The target was a bacterial HIT domain-containing protein, from a family named for its histidine triad motif. Its site combined an N-terminal helix, several loops, strands bearing histidines, and a helical stretch with exposed tryptophans.

Target sequence: MGVIADFVSAANAGELPRAVCRLESGWVVLGDPQVLPGYCVLLADPVVGTLNDLRGDRRAAYLADMARVGDAVLAVTGCVRVNYGILGNVAPELHAHVFPRYADEPDDLRLKAVWHYEWNVAPPFAEAEHGALRDRLRAELVDPPS

Starting minibinder, 65 residues: MKVKSVEELTEEQLEAAQRFIMIMMAISGEGLNEENKKKVFEDLKPYFPDHTFEEFMEIVREYLR

Predicted structure:
């Protein structure tokens, strides 16, 4: 059983504090660490190996849910753009990264991919720091304005 | 004998290994290199004081299988 499956199991059990909400295709969670505030991950549930293991309506639902996460991040954070990543080279279980990008990012990082940030010093998820953000994202995804 | 598998990790060690993996997942591509892996491991060294980087990576690779 892999690391994504462990996160999905914890989320299903109500035991993952950074979990935002359940969507049709899986769990939205805050990323850890929060290198950029509002960084989310869409964890596929049921767990599959790659995007291409999904077909038809299931693939469409996952991609639509990923975009919904991006919409919520745009609405809640005031970021200027969202970067999306479905890679899987490290953990070969389907997950999609959703990174908010901000106009006030440092000049030497603003135009670069997120891995140019110094991730080892990025703030880990903490309830006191990120709980309000998680709750705002949850509200946006569960009850979006018409 | 020091811990060699995911199932033998303490809760704190498991959380540290998961954080390492979450960082590696996010920096995939050009950011996924030995220097960055070692930097992250150095911050996690208190949880694995008797593991070398390579011994730690063996646990990570098992978890990712």

In the starting model, the binder's first helix ran from target V3 and F7 past V90 and H95 to P33 and W119. The loop after it met target W115, the second helix reached N120, and the third lay against V3, D6, V90 and A91.

All structures and outcomes were computed rather than measured, with changes in binding reflecting a prediction of each variant's interface. Each trial made one substitution in the template, meaning the best design up to that point.

## Trial 1: M25→Y

M25→Y, in the binder's first helix, gave a large predicted loss. The methionine had nestled among target I4, V90, A91 and H95, with its backbone hydrogen-bonded to H97. The tyrosine variant could not be placed reliably on the target, so its contacts were uncertain. A rigid aromatic ring was probably too bulky for this recess.

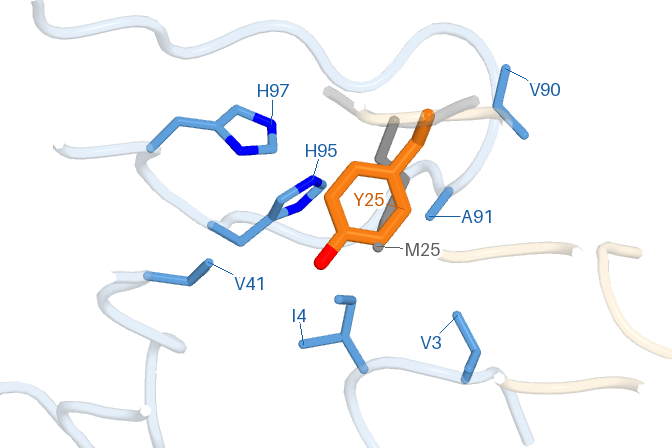
Binder M25→Y near target I4, V90, A91, H95 and H97, with the old side chain in gray, the new one in orange and target residues in blue. Dashes in these pictures mark polar contacts in a single prediction; the discussion ignores those that don't recur across predictions.

## Trial 2: M25→I

With M25→I, the modelled interface deteriorated. Isoleucine kept the hydrophobic character of the side chain facing target V90 and H95, yet no dependable binding arrangement emerged. Because isoleucine branches next to the backbone, the result suggested that shape mattered here and that hydrophobicity alone was not enough.

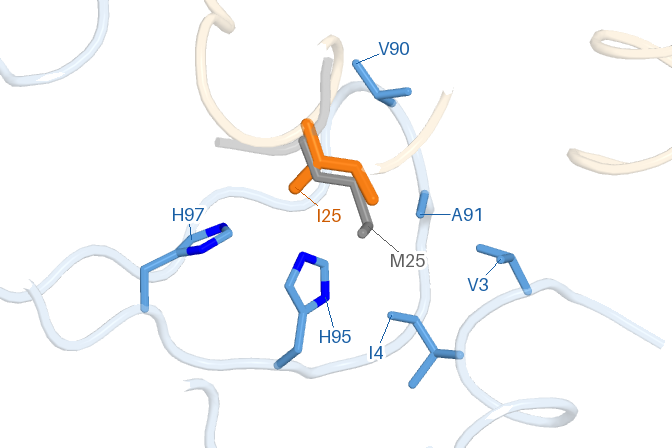
Binder M25→I among target I4, V90, A91, H95 and H97.

## Trial 3: I21→R

I21→R, one turn earlier in the same helix, was computed to be strongly unfavorable. Isoleucine had made a nonpolar contact with target V3, whereas arginine left the binder's placement in doubt. A long, charged side chain is costly to remove from water, and it was probably a poor partner for that valine.

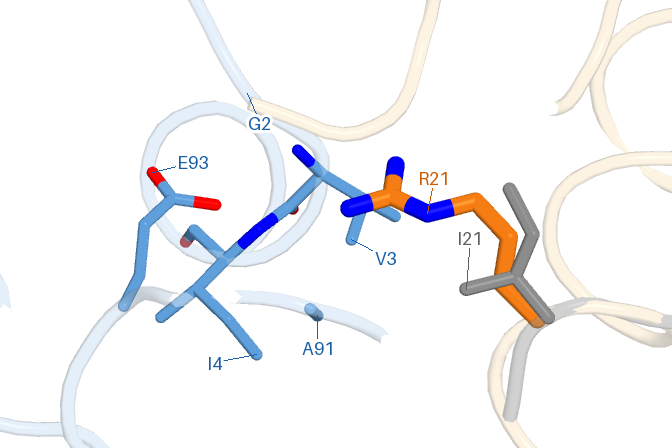
Binder I21→R, overlaid on the template's pose, near target G2, V3, I4, A91 and E93.

## Trial 4: M25→F

A large predicted loss followed M25→F. The methionine's contacts around target V90 and H95 again gave way to an uncertain complex. Phenylalanine lacks the hydroxyl of tyrosine, so their similar outcomes pointed to the shared ring as the likely obstacle.

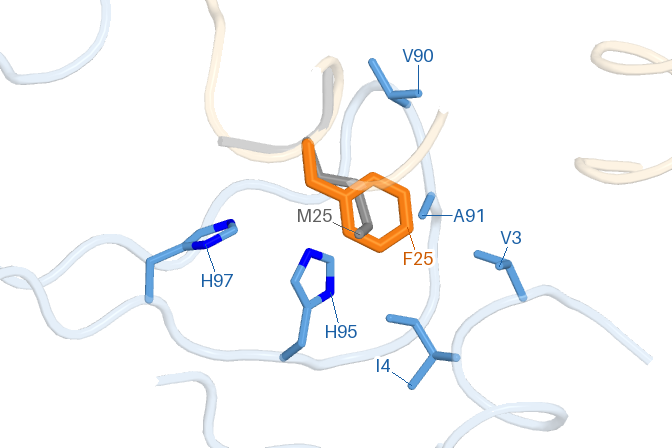
Binder M25→F beside target I4, V90, A91, H95 and H97.

## Trial 5: Y63→N

The modelled interface deteriorated sharply with Y63→N, in the binder's third helix. Tyrosine had rested against target V3 and D6 and formed a hydrogen bond with D6. With asparagine, the prediction did not settle on a trustworthy pose. Asparagine can also form hydrogen bonds, but it probably lacked the reach and broad surface of the ring. The starting design remained the template.

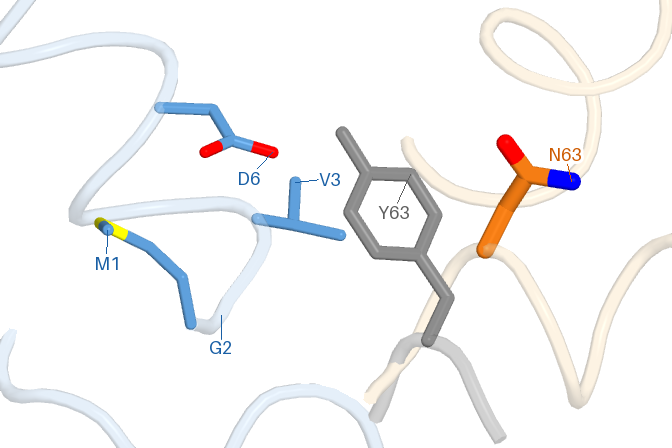
Binder Y63→N with target M1, G2, V3 and D6.

## Trial 6: D43→A

D43→A, in the binder's second helix, produced a predicted gain. Aspartate had hydrogen-bonded to target N120, and alanine simply packed against that residue. Elsewhere, binder R19 gained contacts with target D32 and P33, and binder M22 with target G31.

An interface hydrogen bond replaces bonds to water, so it may bring little net benefit, especially when a charged group is involved. The small, neutral side chain may also have let the binder sit more comfortably. D43→A entered the template.

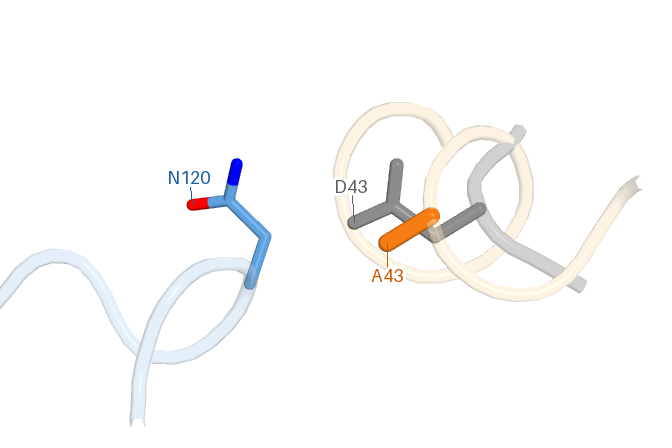
Binder D43→A next to target N120.

## Trial 7: V40→A

V40→A, a turn away in the second helix, caused a large predicted loss. Valine had packed against target N120, while the alanine variant met it through a hydrogen bond from the binder's backbone. Binder A43 lost its contact with N120, and binder R19 lost target P33. The valine's bulk seemed to support this edge of the interface in a way the new bond could not replace.

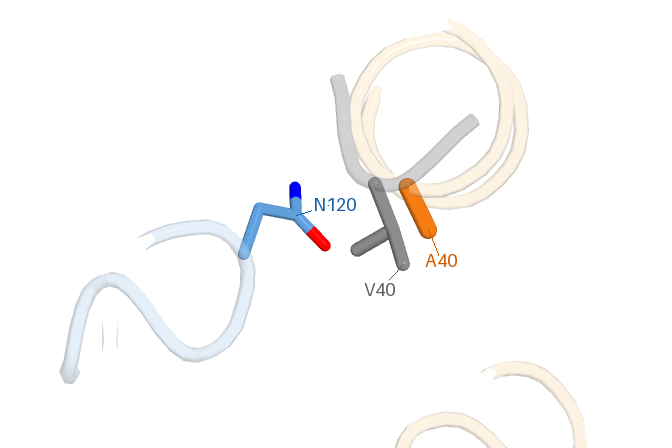
Binder V40→A alongside target N120.

## Trial 8: G31→K

With G31→K, in the loop after the binder's first helix, the modelled interface improved. Glycine had only grazed target W115, but lysine lay against both W115 and H116. Binder S28 also gained contact with W115, and the backbone hydrogen bond from binder M25 to target H97, seen in the starting model, reappeared. The contact of binder A43 with target N120 dropped out of this model.

Lysine can lay its methylene chain along an aromatic ring while keeping its charge in water, which plausibly suited this patch. The template now carried D43→A + G31→K.

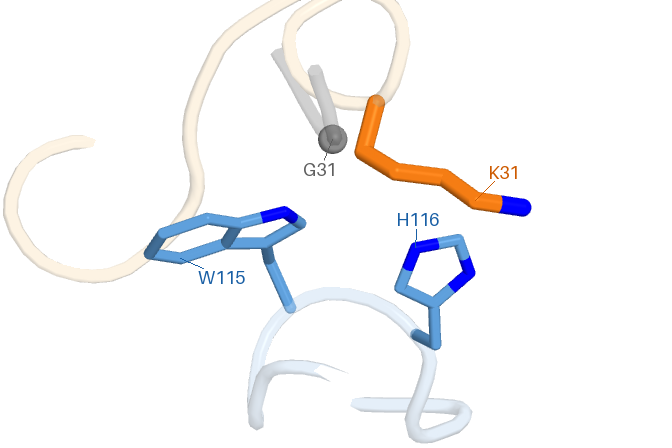
Binder G31→K with target W115 and H116.

## Trial 9: R19→Y

R19→Y, in the first helix, was computed to be highly unfavorable. Arginine had formed a salt bridge with target D32 and packed against D32, P33 and P124. The tyrosine variant had no well-defined position on the target. Removing the positive charge opposite D32 was a likely cause, although the stiff ring may also have fitted poorly near the prolines.

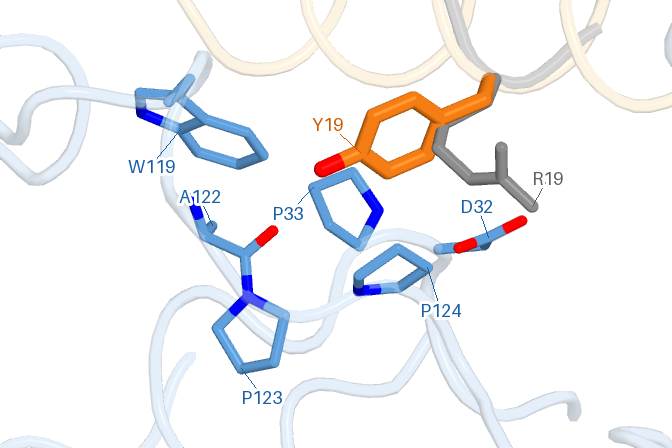
Binder R19→Y, superimposed on the template's pose, near target D32, P33, W119 and P124.

## Trial 10: M25→A

M25→A brought a predicted gain. Where methionine had pressed against target I4, V90, A91 and H95 and made a backbone hydrogen bond to H97, alanine only brushed L87, V90, A91, H95 and H97. New contacts appeared earlier in the helix, between binder Q18 and target V3 and between binder M22 and target I4.

Together with the tyrosine, phenylalanine and isoleucine results, this suggested a cramped position, where a small side chain let neighboring residues fit better. A residue with extensive contacts could still be worth replacing. M25→A joined D43→A + G31→K in the template.

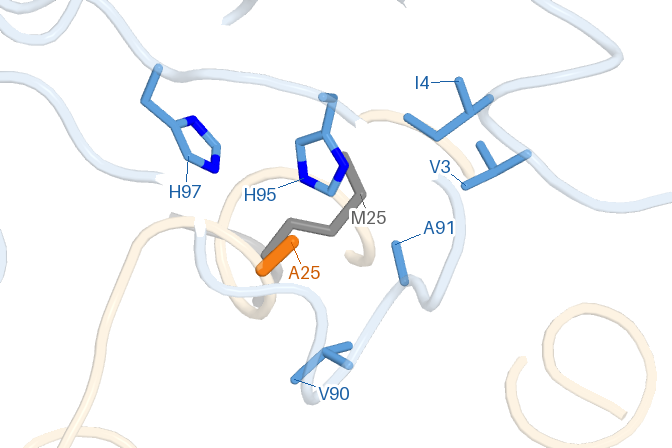
Binder M25→A amid target V3, I4, V90, A91, H95 and H97.

## Trial 11: I21→M

The substitution I21→M led to a predicted loss. Isoleucine had sat firmly against target V3, whereas methionine made only glancing contact with V3 and V90. Keeping the position nonpolar was evidently insufficient. Both this result and the arginine trial were consistent with a preference for a compact, branched hydrophobic side chain.

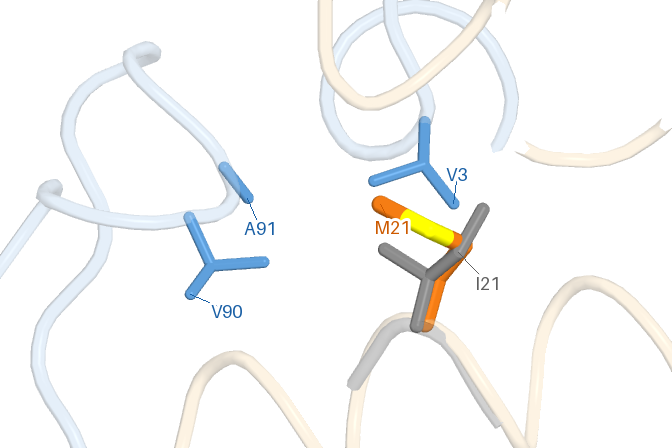
Binder I21→M near target V3, V90 and A91.

## Trial 12: A25→E

A25→E was computed to be unfavorable. In place of alanine's light contacts, glutamate hydrogen-bonded to the backbone of target G88, V90 and A91 and packed against G88, V90 and H95. Binder M22 reached target V3, and binder E30 touched W115 and hydrogen-bonded to H116, while binder S28 lost W115.

The added bonds may not have repaid the cost of burying a carboxylate. Glutamate also restored bulk at a position where every larger residue tried had fared worse than alanine.

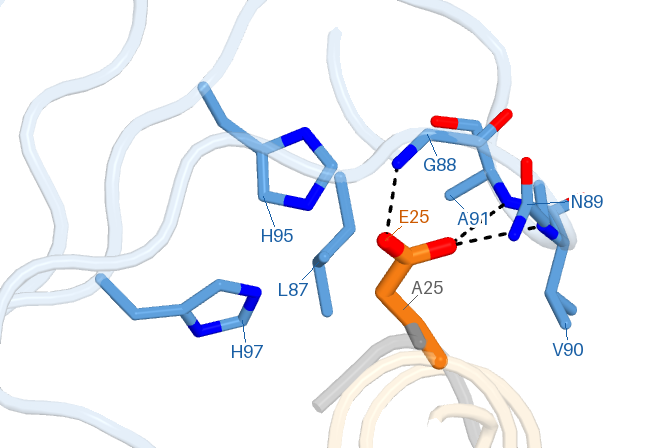
Binder A25→E beside target L87, G88, N89, V90, A91, H95 and H97.

## Trial 13: I23→R

With I23→R, in the first helix, the modelled interface deteriorated greatly. Isoleucine had bridged target P33 and W119, but arginine kept only P33. Binder R19 also lost its contacts with target P33 and P124. The substitution probably broke up a hydrophobic cluster, and a second positive charge one turn from R19 may have displaced that side chain.

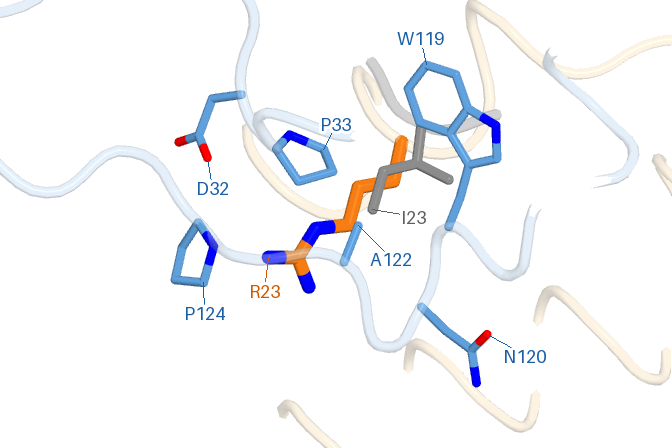
Binder I23→R with target D32, P33, W119 and P124.

## Trial 14: A26→Y

A26→Y, at the end of the first helix, resulted in a large predicted loss. Alanine had touched target W119, and tyrosine extended this to L87, H97, F99, V114 and W115. Binder M22 and A25 gained contacts with target V3 and V90, respectively, while binder K31 lost target H116.

These mostly added contacts did not explain so large a loss. The ring may have crowded the site or buried its hydroxyl without a partner.

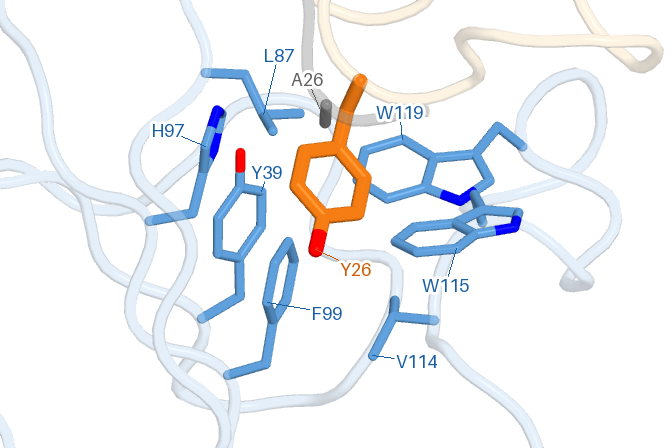
Binder A26→Y among target Y39, L87, H97, F99, V114, W115 and W119.

## Trial 15: E15→D

E15→D, in the first helix, left the modelled interface essentially unchanged. Glutamate had made no consistent contact with the target, and aspartate placed its negative charge near target D32. Any repulsion seemed to matter little, perhaps because water screened it at the rim of the site. The template kept E15.

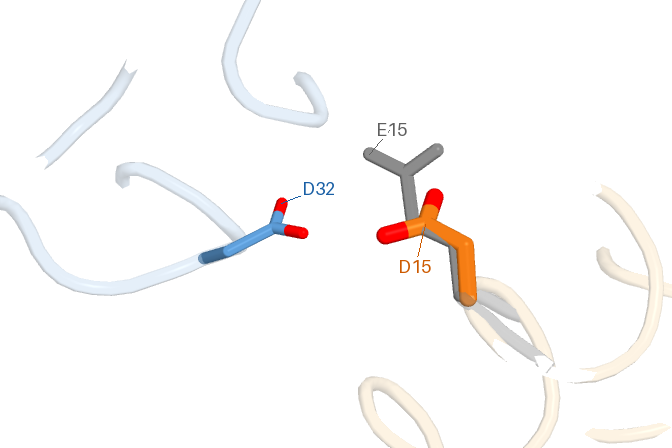
Binder E15→D and target D32.

## Trial 16: A43→L

A predicted loss came with A43→L. Alanine packed against target N120 in the template's model, but the larger leucine scarcely reached it. Binder M22 and L32 gained contacts with target V3 and V90, respectively, while binder R19 lost target P33 and P124. This redistribution suggested that the binder had shifted. Since alanine outperformed both aspartate and leucine, small size appeared to be the useful property here.

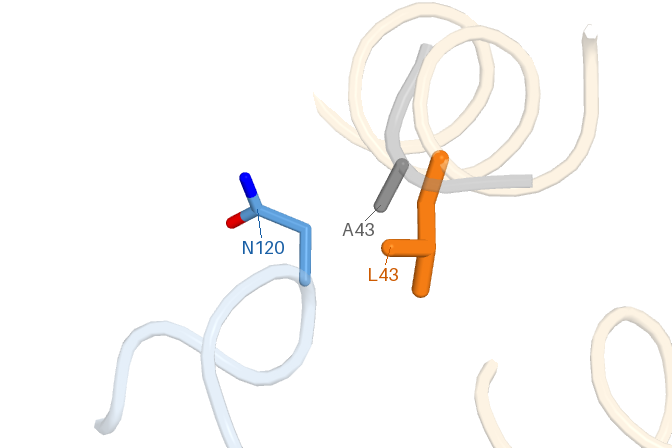
Binder A43→L near target N120.

## The final design and what the target favored

The best design was that of trial 10, carrying M25→A + G31→K + D43→A. It showed a large predicted gain over the start, and its interface was modelled with confidence.

Final sequence: MKVKSVEELTEEQLEAAQRFIMIMAAISGEKLNEENKKKVFEALKPYFPDHTFEEFMEIVREYLR

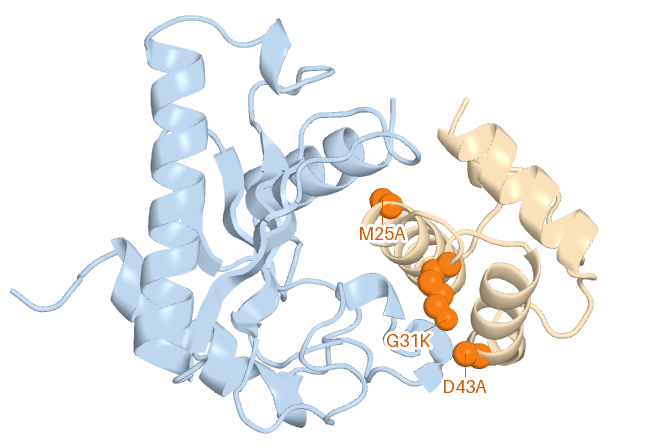
The whole final complex, with the target in pale blue, the binder in pale orange and the side chains of binder A25, K31 and A43 as orange spheres.

The binder's first helix carried much of the modelled interface. There the predictions favored branched hydrophobic residues at binder I21, against target V3, and at I23, between target P33 and W119, along with a positive R19 opposite target D32. Around that helix, they favored a long lysine at binder position 31 across target W115 and H116, valine's bulk at 40 against N120, and a hydrogen-bonding aromatic residue at 63 beside V3 and D6. Binder Q18, M22, M24, I27, S28, K39 and L64 also made contact, but their preferences were not tested.

At binder positions 25, 26 and 43, the predictions favored alanine over every alternative tried. They argued against rings at 19, 25 and 26, arginine at the nonpolar contacts of 21 and 23, a carboxylate at 25, and shorter side chains at 40 and 63. Overall, they favored a binder that covered the target's exposed nonpolar surfaces and stayed small opposite the recess at target H95 and H97, even when larger side chains offered more contacts.